Mutations in a nanobody designed against an H-type lectin domain protein

Target, an H-type lectin domain protein from Burkholderiaceae: MEQKIIGTHSVGPLKAPSGAPPWRNAPLSVEVPFPAAFSSPPVVIVSTLQDPKWTGPINDTFATTVTRVTKTGFTVHIVRVDTVNPDYVTYGWDQNLQLSYMAEVPA

Starting nanobody, numbered sequentially along the chain: QLQLVESGGGLVQAGGSMRLSCAASGSDDVLQDGWHRQAPGKQRELVAAIADDSTEYDDSVKGRFTISRDNTKNTVYLQMNSLKVEDTAVYYCARIVYRGDTLFIYWGQGTQVTVSS

Folding the sequences together gives this model.
Amino acid sequence: MEQKIIGTHSVGPLKAPSGAPPWRNAPLSVEVPFPAAFSSPPVVIVSTLQDPKWTGPINDTFATTVTRVTKTGFTVHIVRVDTVNPDYVTYGWDQNLQLSYMAEVPA
Amino acid sequence: QLQLVESGGGLVQAGGSMRLSCAASGSDDVLQDGWHRQAPGKQRELVAAIADDSTEYDDSVKGRFTISRDNTKNTVYLQMNSLKVEDTAVYYCARIVYRGDTLFIYWGQGTQVTVSS
């Protein structure tokens, strides 16, 4: 029965769709399983983490919202927010995006 | 609804070749397909991704692996050539689709690839 987990999770790249309108900035919904089950749904704090191999000129900046937490995992919405003009900038990212998270059942 | 069924894994000698397949069910608006792998004791890492005609590869597999998609069979492939022992991992296919105004990522069950020296 787990009380605290600190972990990472690989998301990967999200290529801008070639046929979709360029201003569309749809969030990506990602399910993240815990390596072990909790006794009850934990509190989750999550952040995006840059690919440690990333060498591109743009670091990419994201907003996240945890949308569901269970004893076995959580769901997070991820959206890129560093675009200045959404009409002319792709919304995807080339890097192998990572997440870092902390999950804990409060005492 | 959307299901991804992987096949083609197994045991192969170093220097050999193997092709993985990922058959998708459903008719979602596909944005991107990809292959990831997870070696024992390591985190899952990107191997290759494809969106329309654009492809991306991890540096460790460039020139050896090729991702492709057959839209008529709704199937994504990973051709792996010049395999090395360090390519040993569970390989997962992933598909990103639109549902309404949200993107969702779906994973296959994984298929074991073991490269023996």

All structures and outcomes here were predicted computationally, and binding was never measured.

1. The first candidate carried D101->A in CDR3, where the aspartate only grazed target A26 and P27. The calculation favored it over the starting design, and the mutation was kept. Alanine made equally little contact. Elsewhere, binder L31 and Y98 reached target W23, Y98 left target R24, and a backbone hydrogen bond of binder R44 moved from target S10 to N96. These scattered shifts did not clearly explain the gain.

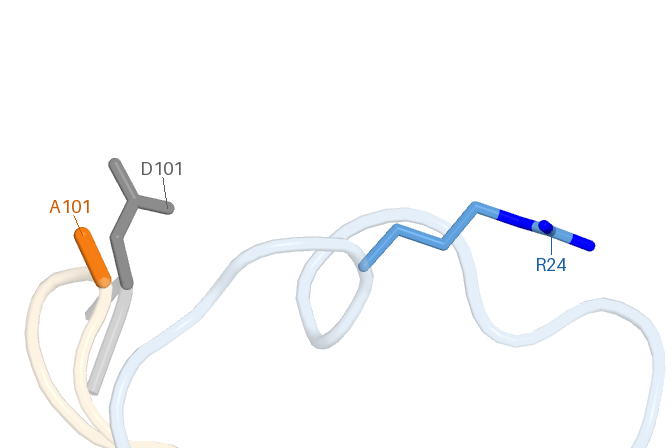
D101->A near target R24, with the old side chain gray, the new one orange and target residues blue. Each close-up shows one of several predicted models, with close polar atoms joined by dashes; the text counts only contacts that most of the models share.

2. I105->L changed a CDR3 residue that rested against target L28 and V30. This candidate was strongly favored and became the best design so far. Leucine contacted target V11 and V30 and formed a backbone-to-backbone hydrogen bond with S29, while binder W107 settled against target S10 and V11. Moving the side-chain branch away from the backbone probably let CDR3 fit more closely along the target strand.

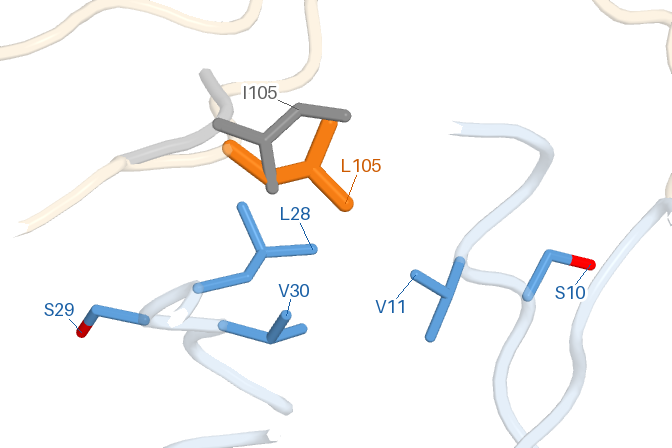
I105->L with target S10, V11, L28, S29 and V30.

3. Q32->N/I96->R altered two binder residues. Q32 in CDR1 had hydrogen-bonded to the backbone of target P13 and K15, and I96 in CDR3 had touched target L14. The pair was strongly disfavored and was dropped. The nanobody could no longer be placed reliably on the target. A shorter amide or a charge beside the nonpolar target L14 could each have been responsible, but their effects could not be separated.

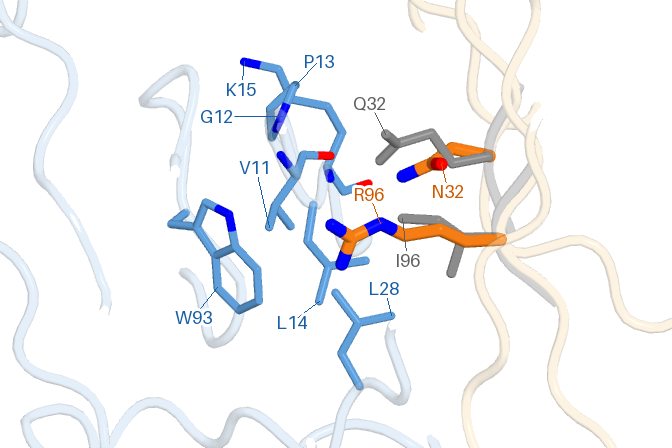
Q32->N/I96->R superimposed on the earlier design's pose, with target residues including P13, L14 and K15.

4. Q32->Y replaced only the glutamine that bonded to the target P13 and K15 backbone. The calculation strongly disfavored it relative to the best design so far. No dependable binding arrangement emerged, so new contacts could not be read. A rigid, bulky ring was presumably a poor substitute for a flexible amide that can both donate and accept hydrogen bonds.

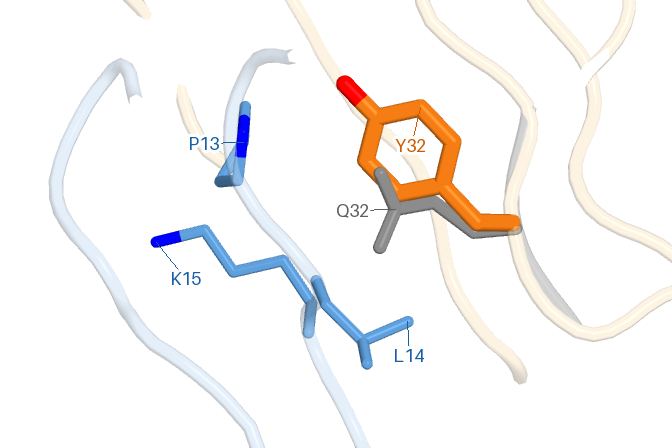
Q32->Y superimposed on the earlier design's pose, with target P13, L14 and K15.

5. L103->I changed a CDR3 leucine that lay against target L14 and L28 and paired its backbone with target P27 and S29. The candidate was disfavored and set aside. Isoleucine retained the pairing and the L28 contact but touched target W23 in place of L14. Since the two side chains are similarly hydrophobic, shape was the likely cause.

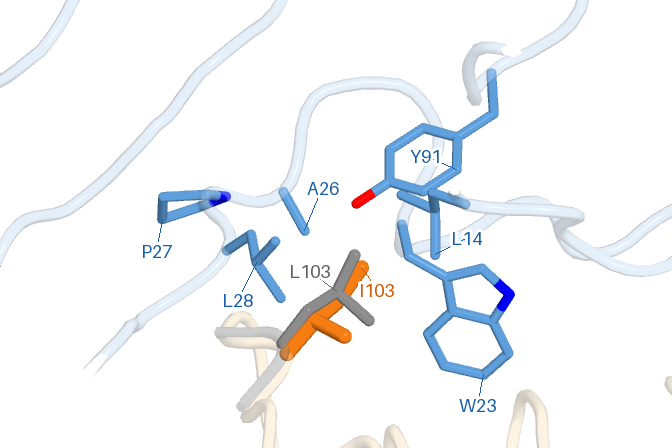
L103->I with target residues including L14, W23, P27 and L28.

6. Next came F104->L, at a CDR3 position where phenylalanine leaned on target S29. The calculation disfavored the change, and F104 stayed. Leucine only brushed target L28 and S29, suggesting that a broad aromatic ring covered this part of the strand better.

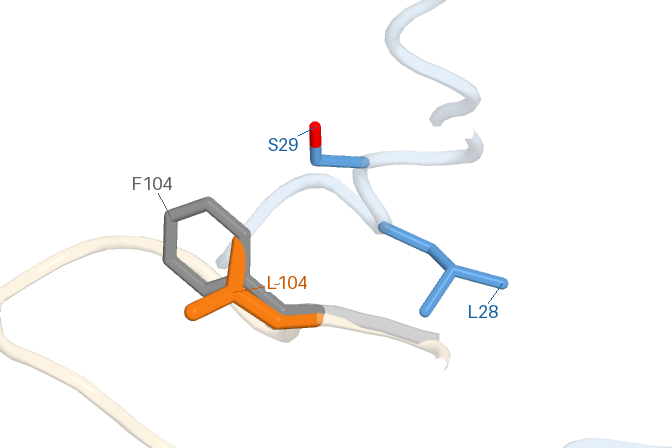
F104->L with target L28 and S29.

7. Q32->T put a short hydroxyl side chain where glutamine had bridged the backbone of target P13 and K15. It was disfavored and not retained. Threonine bonded to K15 alone, probably lacking the reach for both. New contacts elsewhere, including a hydrogen bond from binder Q43 to target T8, did not compensate, and binder W107 lost target V11.

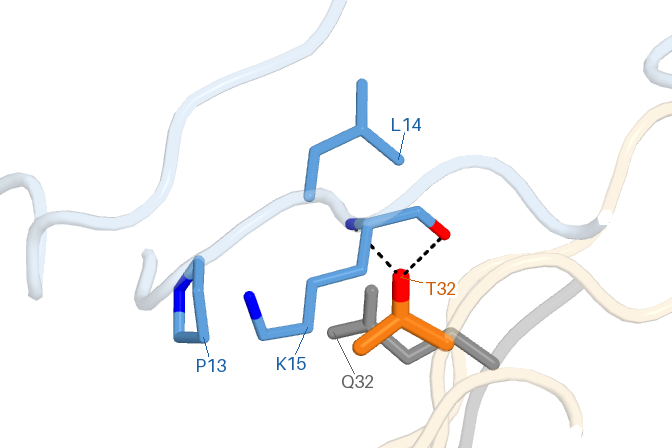
Q32->T with target P13, L14 and K15.

8. With L103->T, a small polar residue replaced the leucine contacting target L14 and L28. The calculation strongly disfavored this candidate. Threonine kept the backbone pairing and the L28 contact and added a hydrogen bond to the target P27 backbone, but it missed L14, and binder W107 left target V11. It branches next to the backbone like isoleucine while offering less nonpolar surface, which may explain the larger penalty.

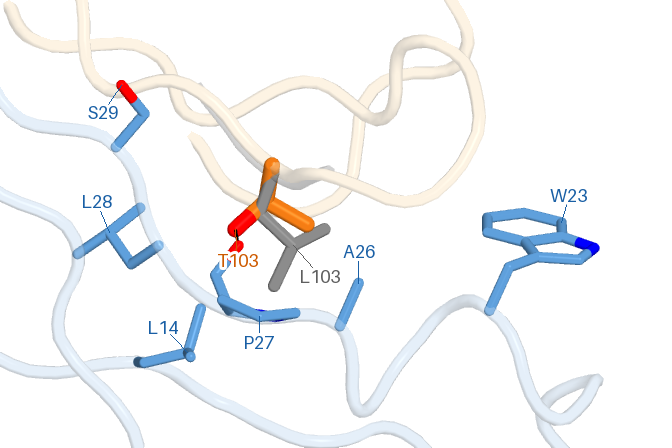
L103->T with target residues including L14, P27, L28 and S29.

9. Q32->D exchanged the amide bonded to target P13 and K15 for a shorter acid. This was disfavored, so glutamine remained. Aspartate touched target L14 and K15 and bonded to the K15 backbone, but the P13 bond was absent. Together, the substitutions at binder position 32 suggested that both glutamine's length and its amide mattered.

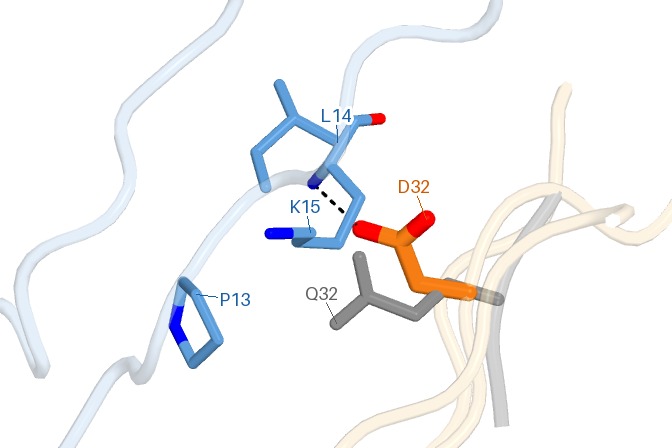
Q32->D with target P13, L14 and K15.

10. T102->I removed the hydroxyl from a CDR3 residue that sat against target P27. The calculation had no clear preference, and T102 was retained. Isoleucine skimmed target A26, P27, S29 and H77, while binder Y98 gained a hydrogen bond to the target P22 backbone. The extra nonpolar surface apparently found no snug place to sit.

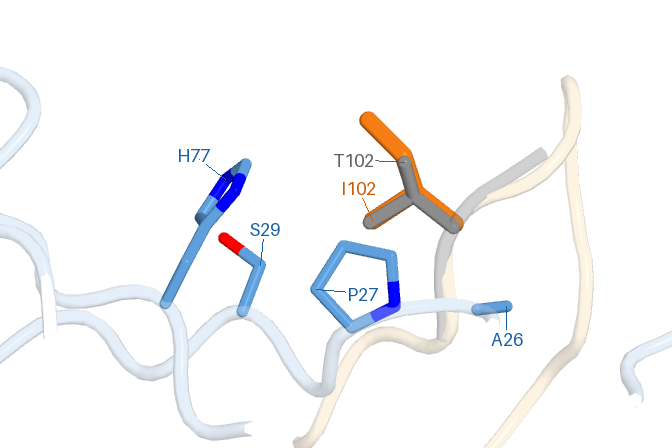
T102->I with target A26, P27, S29 and H77.

11. L105->E introduced a charge where leucine contacted target V11 and V30 and shared a backbone hydrogen bond with S29. Against the best design so far, it was strongly disfavored. Glutamate made only glancing contact with target V11, L28 and S29, the backbone bond disappeared, and binder W107 lost target S10 and V11. The cost of burying a carboxylate beside two valines probably loosened this whole stretch.

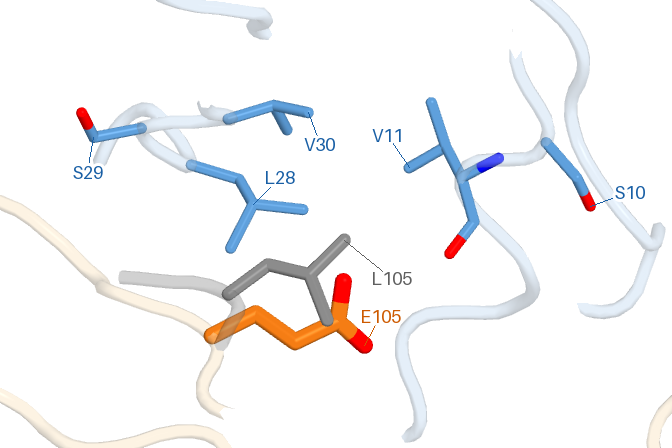
L105->E with target S10, V11, L28, S29 and V30.

12. In CDR2, E56->W replaced a glutamate that touched target K15 and formed a salt bridge with it. The candidate was neither favored nor disfavored, and E56 stayed. Tryptophan lay against K15, perhaps making up for the salt bridge through nonpolar contact. Binder L103 also lost target L14, so losing that contact was unlikely to be the whole explanation for the earlier penalties at position 103.

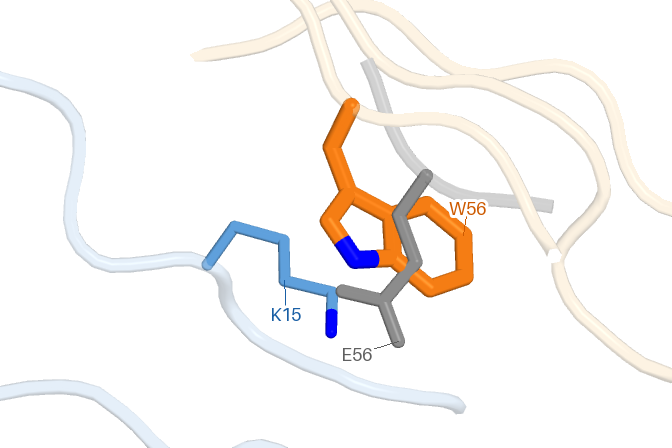
E56->W with target K15.

13. L31->V/L103->Q changed two binder leucines. L31 in CDR1 had no consistent target partner, whereas L103 contacted target L14 and L28 and paired with P27 and S29. The calculation disfavored the combination, and neither mutation was kept. V31 grazed target L14 and K15, and Q103 preserved leucine's contacts while adding a hydrogen bond to the target A26 backbone. However, binder Q32 no longer rested against target K15, nor binder W107 against target V11. A polar amide among leucines may have been costly, though neither mutation was tested alone.

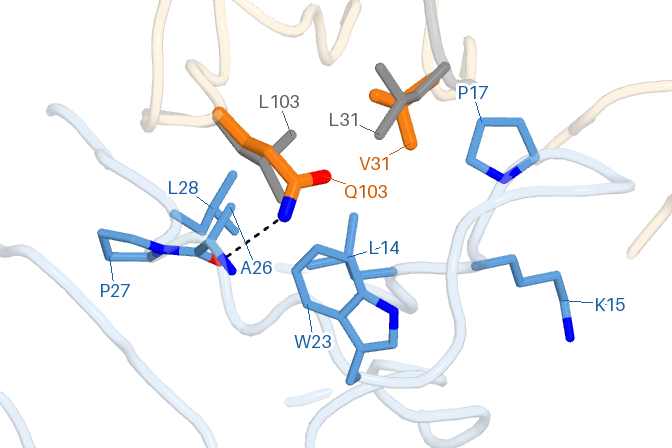
L31->V/L103->Q with target residues including L14, K15, A26 and L28.

14. A51->W/F104->Y enlarged a CDR2 alanine that lacked any stable target contact and added a hydroxyl to the CDR3 ring over target S29. The calculation favored this candidate, which became the best design so far. W51 reached target K15, Y104 remained on S29, and binder Q43 picked up target P52. An indole against the lysine's long side chain was a plausible benefit, but the gain could be assigned only to the pair.

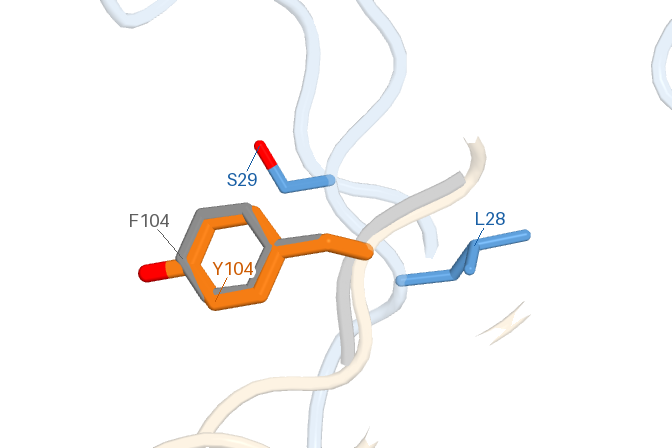
F104->Y with target L28 and S29.

15. Y98->L replaced a CDR3 tyrosine that was by then only lightly touching target A26. The calculation was essentially indifferent, so Y98 remained. Leucine contacted target W23 instead, suggesting that this peripheral position could accommodate either side chain.

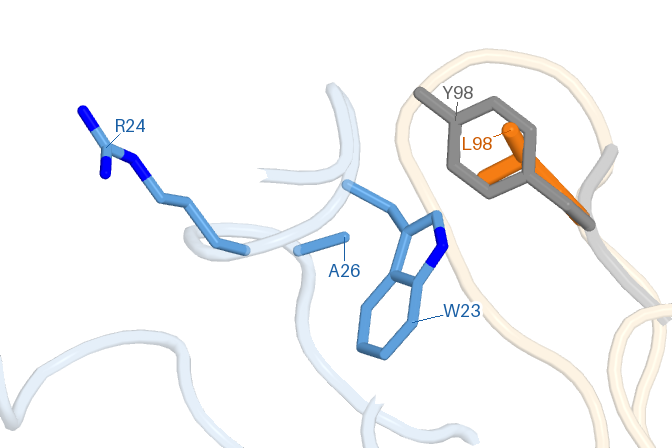
Y98->L with target W23, R24 and A26.

16. W51->D substituted an acid for the tryptophan lying against target K15. It was disfavored, and W51 was kept. Despite its complementary charge, aspartate made no lasting contact with the target, although binder E56 now rested against K15. Reach and surface area seemed more useful here than charge, but this comparison did not establish what tryptophan had added over alanine.

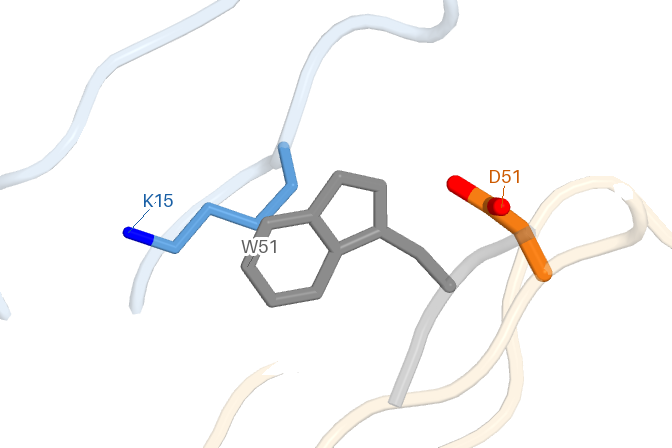
W51->D with target K15.

The best design overall was candidate 14, carrying A51->W/D101->A/F104->Y/I105->L. The calculation strongly favored it over the start, and its interface was predicted with confidence.

Final sequence: QLQLVESGGGLVQAGGSMRLSCAASGSDDVLQDGWHRQAPGKQRELVAAIWDDSTEYDDSVKGRFTISRDNTKNTVYLQMNSLKVEDTAVYYCARIVYRGATLYLYWGQGTQVTVSS

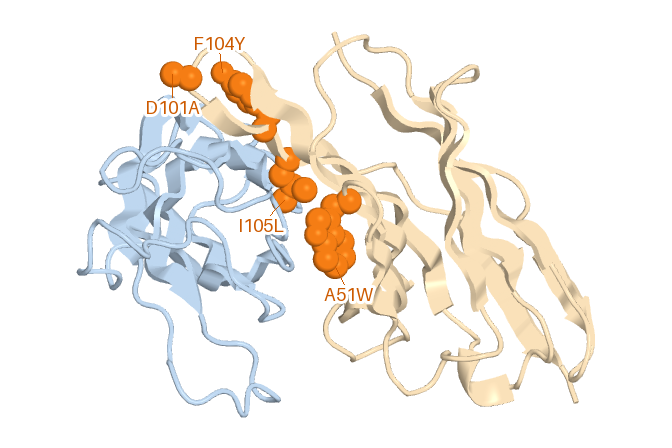
The whole final complex, with the target pale blue, the binder pale orange and side chains that differ from the start as orange spheres.

The predictions favored a binder whose CDR3 paired its backbone with target P27 and S29 and presented well-fitting nonpolar side chains. Leucine was preferred at binder position 103, against target L14 and L28, and at 105, against target V11 and V30, with an aromatic ring between them at 104. The other anchor was binder Q32, whose amide spanned the backbone of target P13 and K15. Binder I96 and W107 added contacts around these anchors. Alanine was preferred to aspartate at binder position 101, and W51, beside target K15, was favored together with Y104.

The calculation argued against shortening or enlarging binder Q32, placing isoleucine or threonine at 103, replacing the ring at 104 with leucine, and putting an acid at 51 or 105. Binder positions 56, 98 and 102 each tolerated the one substitution tried. Extra hydrogen bonds did not rescue the candidates with a polar residue at 103, so side-chain shape and nonpolar fit appeared to be the better guides to predicted binding along this strand.